The target is a Bacillus type II toxin-antitoxin system toxin of the RelE/ParE family, or possibly one domain of it.

Target sequence: MNYVVITEYPNLVFDKDFVKLLNAAHSKRAKLELLDSLYRLNRYGLDSMMAGSRLQEKSEGVGILYIQQDNMKLELMIEAKESFLFVRVHSFKREGLEAIRD

Starting nanobody, numbered sequentially along the chain: QVQLVESGGGSVQAGGSLRLSCAASGYLDSNYIVAWFRQAPGKGDERVAVIYPSNGGTNYADSVKGRFTISQDNAKNTVYLQMNSLKPEDTALYYCASRRAGFYSRPYENWGQGTQVTVSS

Here is the predicted structure of the unmutated complex.
């Protein structure tokens, strides 16, 4: 299991697929929304995020964080275990000018 | 210590409605979380609804979405479960529980004894 800790987010543990996504090129708005969500998750925790409706609870201690900005749709699964919040990519879509419009 | 007492259970025909109440005897501030659970015969416990009192956020089990609504009345220190379009599959012992909010999920430490809901065809 390939998990990564990032110094700015000591309460979060990330899989490598998320780290690649974090480093990928995104619109400024999408990047800021992602970073704000991680900051709030790391500082305030799972219960606060679920109360604020940014995070949809799937079961006790497990939720999906939805980020939809511009043409990006990102779903992060957040799981509380072993005194950390595990963050991994649940799904990721980016639709450009070449993408199918629905 | 908070004690939780449920009321409002009973028998109803399919398609009917019931409203359950969960009254707290002690103070439940915005740092608590309240949930309704149910246990049908031969099945494990299912959390059907939860309310986060800090801003009134709610969540529901897929089996009850669109039919059940959890709400709270801080003045009466009471949490409600409005149950509409009831089905025989909703027959269960319904009980409320509370836990303190935290960085992530904490064990539920206060439990009610439950109120029976029976839905007949």
């Amino acid at each position: 299991m390939n998990y990564v800790v990032i110094t700015e987010y000591p309460n979060l543990v990330f899989d490598k697929d998320f780290v690649k996504l974090l480093n990928a090129a995104h619109s400024k708005r999408a990047k800021l929304e992602l970073l704000d969500s991680l900051y709030r998750l790391n500082r305030y925790g799972l219960d606060s995020m679920m109360a604020g409706s940014r995070l949809q609870e799937k079961s006790e201690g497990v939720g999906i964080l939805y980020i939809q900005q511009d043409n990006m749709k990102l779903e992060l699964m957040i799981e509380a275990k072993e005194s950390f919040l595990f963050v991994r990519v649940h799904s990721f879509k980016r639709e450009g000018l070449e993408a199918i419009r629905d | 210590q908070v004690q939780l007492v449920e009321s409002g259970g009973g028998s109803v025909q399919a398609g009917g409605s019931l409203r359950l109440s969960c009254a707290a005897s002690g103070y439940l501030d915005s740092n608590y979380i309240v949930a309704w659970f149910r246990q049908a015969p031969g099945k494990g416990d299912e959390r059907v609804a939860v309310i986060y009192p800090s801003n009134g956020g709610t969540n529901y089990a897929d089996s009850v979405k669109g039919r059940f609504t959890i709400s709270q009345d801080n003045a009466k220190n009471t949490v409600y479960l409005q149950m509409n379009s009831l089905k025989p599959e909703d027959t269960a012992l319904y009980y409320c529980a509370s836990r303190r909010a935290g960085f992530y999920s904490r064990p539920y430490e206060n439990w009610g004894q439950g109120t029976q809901v029976t839905v007949s065809s």

All structures and outcomes here are computed, and none was measured by experiment.

Step 1 makes N55M in CDR2 and S105P in CDR3, and predicted binding rises. Binder Asn55 hydrogen-bonds to the backbone of target Ala51, whereas Met55 packs against target Gly52, and binder Gly57 picks up a backbone bond to that alanine. Binder Pro105 trades serine's hydrogen bond to target Glu60 for packing against Leu46, Glu60 and Gly61. Nonpolar contact may suit these spots, though neither edit is tested alone. This becomes the current lead.

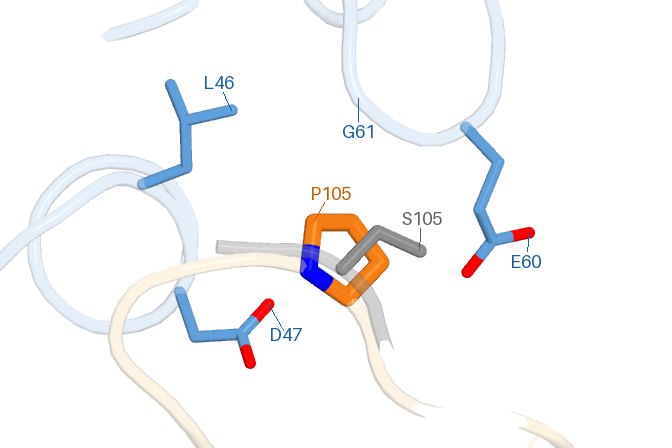
S105P near target Leu46, Asp47, Glu60 and Gly61, with the old side chain gray, the new one orange and target residues blue. Each close-up shows one of several predicted models, with close polar atoms joined by dashes; the text counts only contacts that most of the models share.

Step 2 changes CDR2 with T58Y and N59E, after which the complex shows severely impaired predicted binding. No reliable pose emerges, so the pair is dropped. Binder Thr58 only grazes target Ser53, but Asn59 hydrogen-bonds to the backbone of target Glu57. A glutamate there might repel that acid, or the bulky tyrosine might not fit.

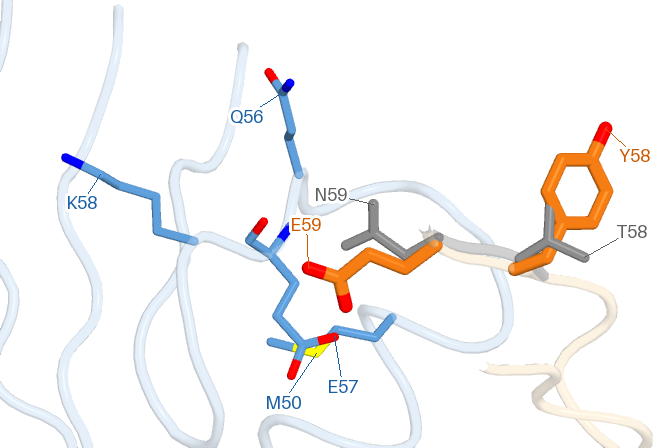
N59E and T58Y laid onto the earlier pose, near target Met50, Gln56, Glu57 and Lys58.

When step 3 introduces G57W into CDR2, modelled binding is greatly weakened. Binder Gly57 lies close enough to target Ala51 for their backbones to hydrogen-bond, and with tryptophan the binder finds no convincing placement. The large ring probably lacks room, and the current lead stands.

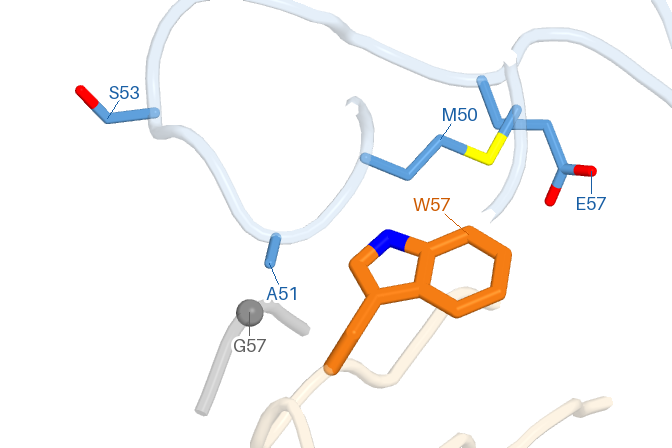
G57W near target Met50, Ala51, Ser53 and Glu57.

Step 4 combines the reversions M55N and P105S with A101S in CDR3, and predicted binding drops. Binder Ser105 no longer packs against target Leu46, Asn55 rests on target Ala51 instead of Gly52, and binder Gly57 loses its backbone bond. Binder residue 101 hardly reaches target Asp47 either way. The result fits step 1, and none of these edits is kept.

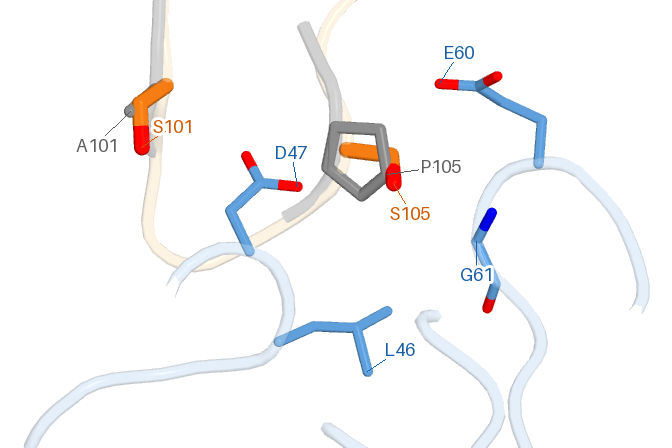
P105S and A101S near target Leu46, Asp47, Glu60 and Gly61.

Following Y52W in CDR2 at step 5, the complex shows improved predicted binding. Binder Tyr52 packs against target Met50 and Ala51 and hydrogen-bonds to Glu57. Tryptophan keeps that packing, extends it to target Asp47 and Glu57, and hydrogen-bonds to Asp47 instead. A broader ring with an NH donor seems well matched to this greasy patch flanked by acids. The edit joins the current lead.

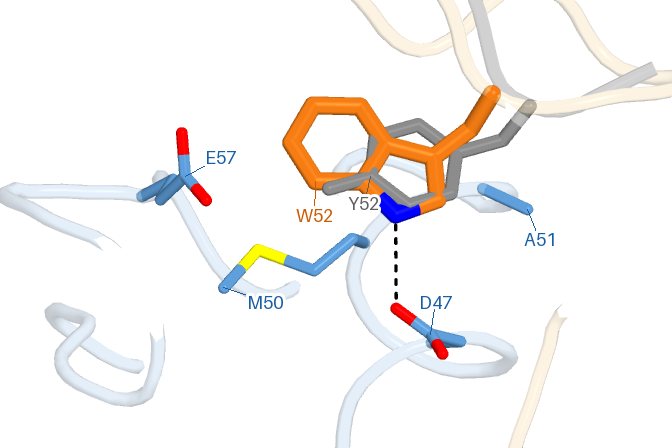
Y52W near target Asp47, Met50, Ala51 and Glu57.

When step 6 brings G102N and Y108F into CDR3, computed binding is sharply weakened. The variant has no dependable pose and is discarded. Binder Tyr108 now only brushes target Glu60, while Gly102 uses its backbone to hydrogen-bond with target Asp47. A side chain could disrupt that close approach, so G102N is the likelier cause, although it is not isolated.

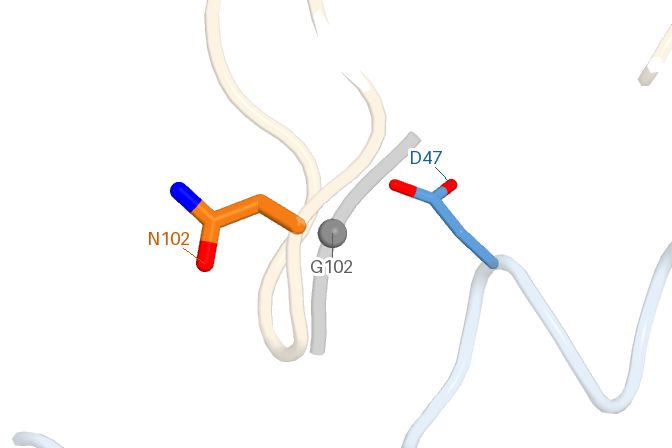
G102N beside target Asp47.

Step 7 makes I33V in CDR1 with R99P and Y104L in CDR3, and predicted binding drops steeply. In the current lead, binder Ile33 packs against target Asp47, Arg99 forms salt bridges with target Asp47 and Glu60, and Tyr104 lies on target Ala80, Ser83, Phe84 and Leu85. Proline removes the charge and restricts the backbone, which could explain why no credible pose remains. The edits cannot be separated here, and all are dropped.

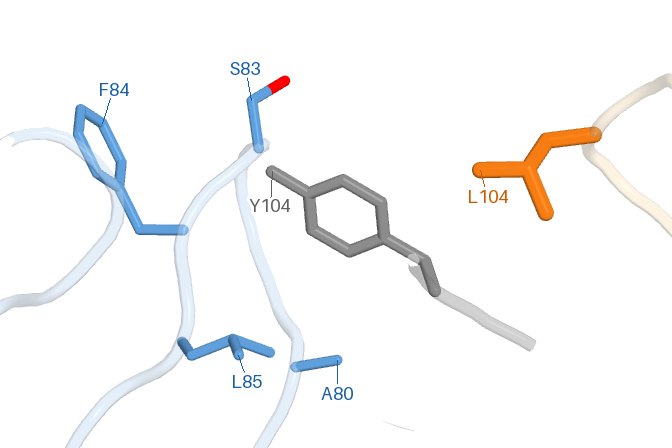
Y104L laid onto the earlier pose, near target Ala80, Ser83, Phe84 and Leu85.

Following F103S in CDR3 at step 8, the complex shows badly impaired predicted binding. Binder Phe103 nestles among target Asn11, Asn42, Tyr44, Gly45 and Leu85, with a backbone hydrogen bond to Leu46. Small, polar serine cannot fill that space, and no trustworthy pose is found. This lone edit suggests the ring is an anchor, and it stays.

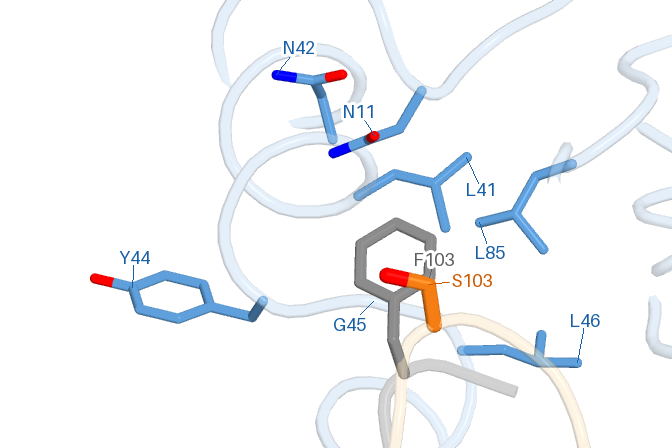
F103S near target Asn11, Leu41, Asn42, Tyr44, Gly45, Leu46 and Leu85.

When step 9 introduces W52Y and F103I, modelled binding is weakened. Binder Ile103 keeps the backbone bond and still touches target Asn11, Gly45 and Leu85, but misses Asn42 and Tyr44. Binder Tyr52 gives up tryptophan's hold on target Asp47. Since that reversal alone could account for a loss, isoleucine's share is uncertain. The current lead is unchanged.

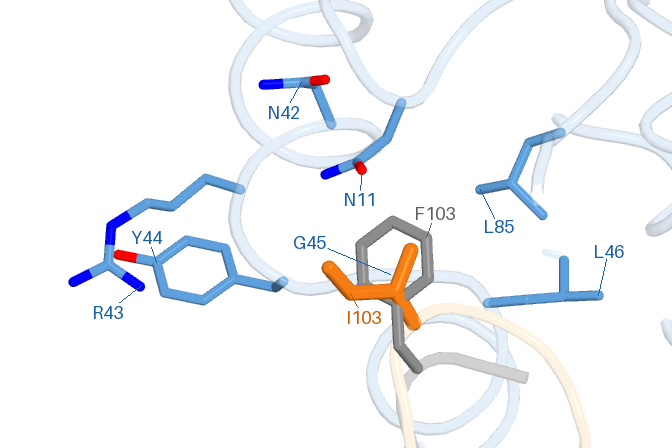
F103I near target Asn11, Asn42, Arg43, Tyr44, Gly45, Leu46 and Leu85.

Step 10 applies I33R, R99G and F103L, and predicted binding falls far. The set is rejected, with no reliable pose to inspect. It alters the binder's packing against target Asp47, removes the arginine that pairs with target Asp47 and Glu60, and swaps out the anchoring ring. A new arginine at binder position 33 does not rescue the combination.

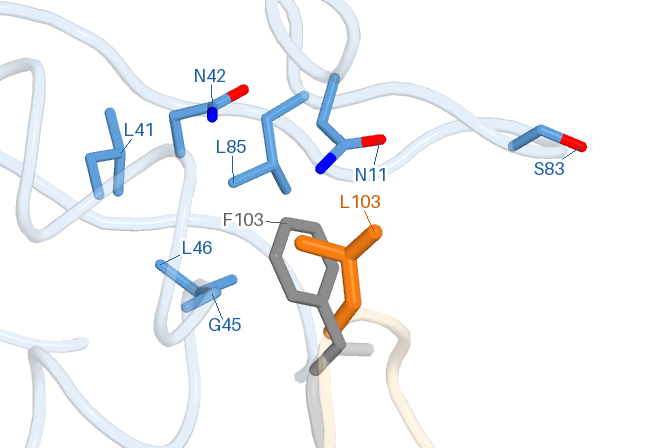
F103L near target Asn11, Leu41, Asn42, Gly45, Leu46, Ser83 and Leu85.

Following F103L and P105S at step 11, the complex shows heavily impaired computed binding. Again no pose is convincing, and neither edit is kept. Binder Pro105 packs against target Leu46 and Gly61, but serine there allows a pose in earlier designs. That points toward binder Leu103, which is hydrophobic but lacks phenylalanine's flat face, or toward the pairing.

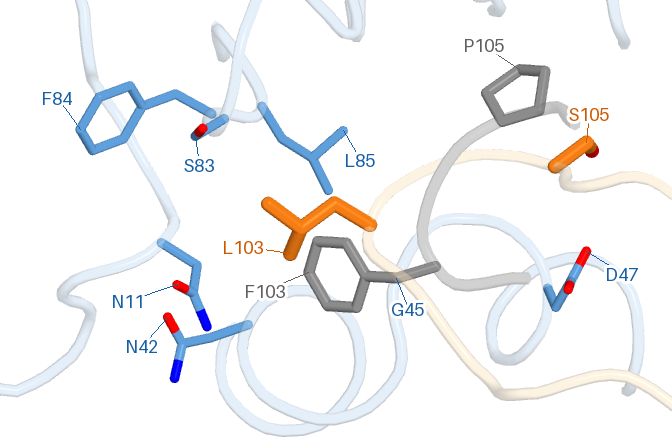
F103L and P105S near target Asn11, Asn42, Gly45, Asp47, Ser83, Phe84 and Leu85.

When step 12 introduces N59A, F103H and Y104W, predicted binding is weakened. The binder shifts, and its Ala59 touches target Met49 instead of hydrogen-bonding to Gln56 and Glu57. Binder His103 retains only target Asn11 and Tyr44, while Trp104 gains target Lys81 but loses Leu85 and tyrosine's hydrogen bonds. Binder Trp52 also loses its bond to target Asp47. The damage is too widespread to assign, and the current lead holds.

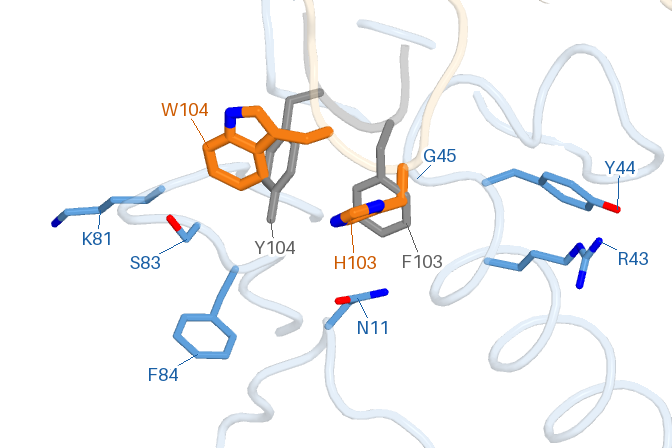
F103H and Y104W near target Asn11, Arg43, Tyr44, Gly45, Lys81, Ser83 and Phe84.

Step 13 makes Y104T, and predicted binding rises. Binder Tyr104 packs against target Ala80, Ser83, Phe84 and Leu85 and hydrogen-bonds to the backbone there, whereas threonine touches just Ala80. The contacts do not explain the gain, but the ring is evidently dispensable. Thr104 enters the current lead.

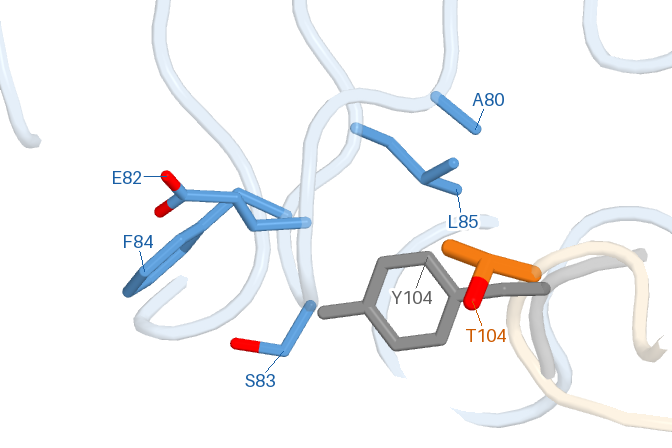
Y104T near target Ala80, Glu82, Ser83, Phe84 and Leu85.

Following N59H at step 14, the complex shows strongly impaired modelled binding. Binder Asn59 hydrogen-bonds to the backbone and side chain of target Glu57. Histidine packs against target Met49 instead, and binder Met55 loses target Gly52. Asparagine's compact amide appears hard to replace, consistent with the glutamate and alanine variants, so it remains.

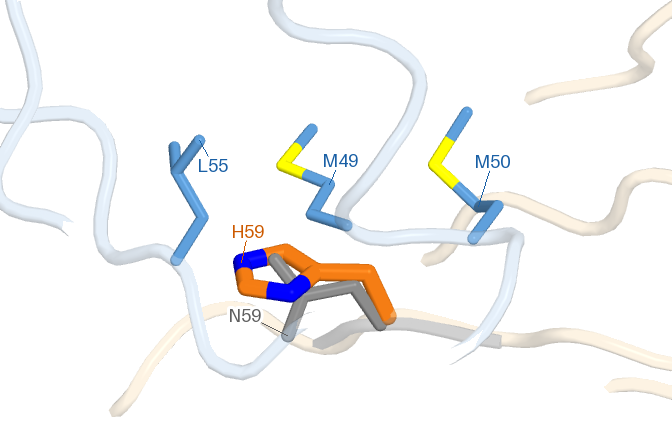
N59H, with the old binder laid onto the new pose, near target Met49, Met50 and Leu55.

When step 15 introduces G57T, A101L and Y108W, predicted binding is improved. Binder Gly57 by now makes only glancing contact, while threonine hydrogen-bonds to target Ser53 and the Met50 backbone. A small polar group apparently fits where tryptophan does not. Binder Leu101 packs against target Asp47 as alanine does, and Trp108 hydrogen-bonds to target Glu60, which tyrosine scarcely touches. All three are carried forward and share the credit.

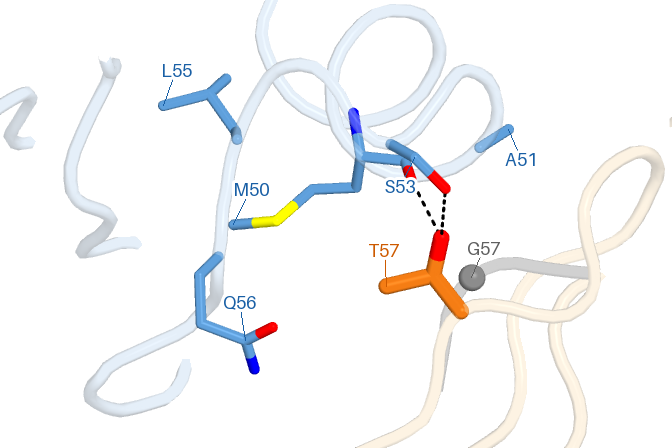
G57T near target Met50, Ala51, Ser53, Leu55 and Gln56.

Step 16 makes T57N and L101M, and computed binding rises. Binder Asn57 keeps the bond to the target's Met50 backbone and exchanges Ser53 for the Leu55 backbone. Binder Met101 extends leucine's packing from target Asp47 to Ser48. The longer reach of either side chain may help, and the pair becomes part of the current lead.

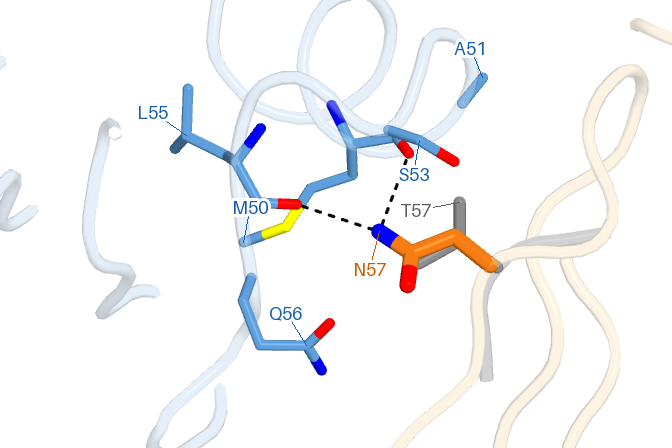
T57N near target Met50, Ala51, Ser53, Leu55 and Gln56.

Following W52K at step 17, the complex shows drastically impaired predicted binding. Of tryptophan's partners, binder Lys52 keeps only target Met50, forming no salt bridge despite the nearby acids. The pose shifts, pulling binder Ile33 off target Asp47 and Met55 off target Gly52. The site seems to need a broad ring more than a charge, so Trp52 stays.

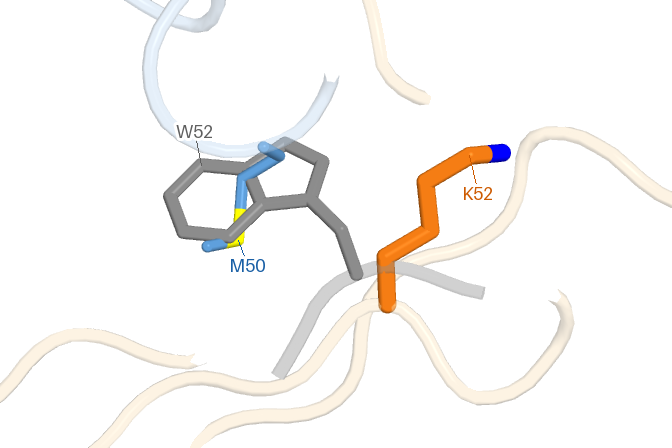
W52K, with the old binder laid onto the new pose, beside target Met50.

When step 18 introduces I33V, predicted binding is left essentially unchanged. Binder Ile33 packs against target Asp47, and the shorter valine only skims it. That contact appears to matter little, which also makes I33V an unlikely cause of the loss in step 7. The edit is not adopted.

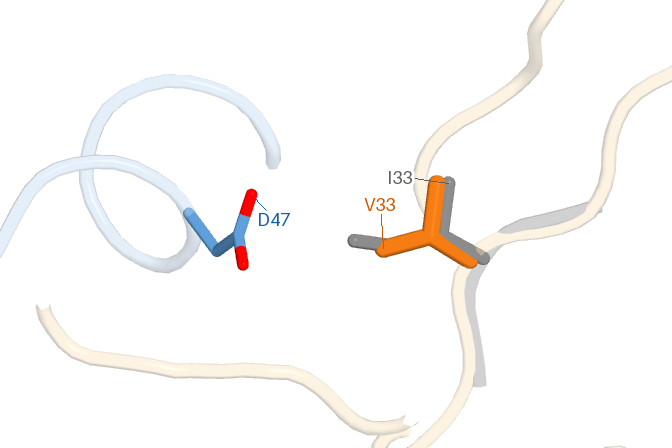
I33V beside target Asp47.

The best design is the one from step 16, carrying Y52W, N55M, G57N, A101M, Y104T, S105P and Y108W. It is predicted to bind far better than the start, with a confidently modelled interface.

Final sequence: QVQLVESGGGSVQAGGSLRLSCAASGYLDSNYIVAWFRQAPGKGDERVAVIWPSMGNTNYADSVKGRFTISQDNAKNTVYLQMNSLKPEDTALYYCASRRMGFTPRPWENWGQGTQVTVSS

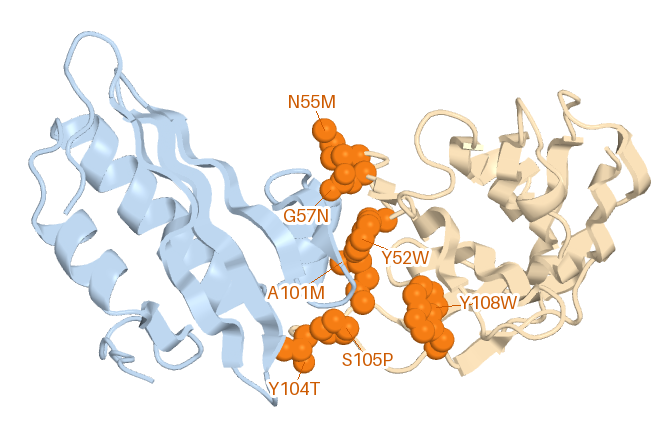
The whole final complex, with the target pale blue, the binder pale orange and side chains that differ from the start as orange spheres.

For this target, the predictions favor a binder built around Phe103, filling the hollow by target Tyr44 and Leu85, and Trp52, covering target Met50 and Ala51 while hydrogen-bonding to Asp47. The target's acids need polar partners: binder Asn59 and framework Arg47 for Glu57, Arg99 and the Gly102 backbone for Asp47, and Trp108 for Glu60. The evidence for Arg99, Gly102 and Trp108 comes from combined edits, and Arg47 is never varied.

Around that core, the models prefer a small hydrogen-bonding side chain at binder position 57, threonine over tyrosine at 104 and, as parts of combinations, methionine at 55 and 101 and proline at 105. Binder position 33 accepts isoleucine or valine. They disfavor a bulky ring at 57, lysine at 52, histidine at 59 and serine at 103, and every other tested variant that replaces Asn59 or Phe103 is also predicted to bind less well.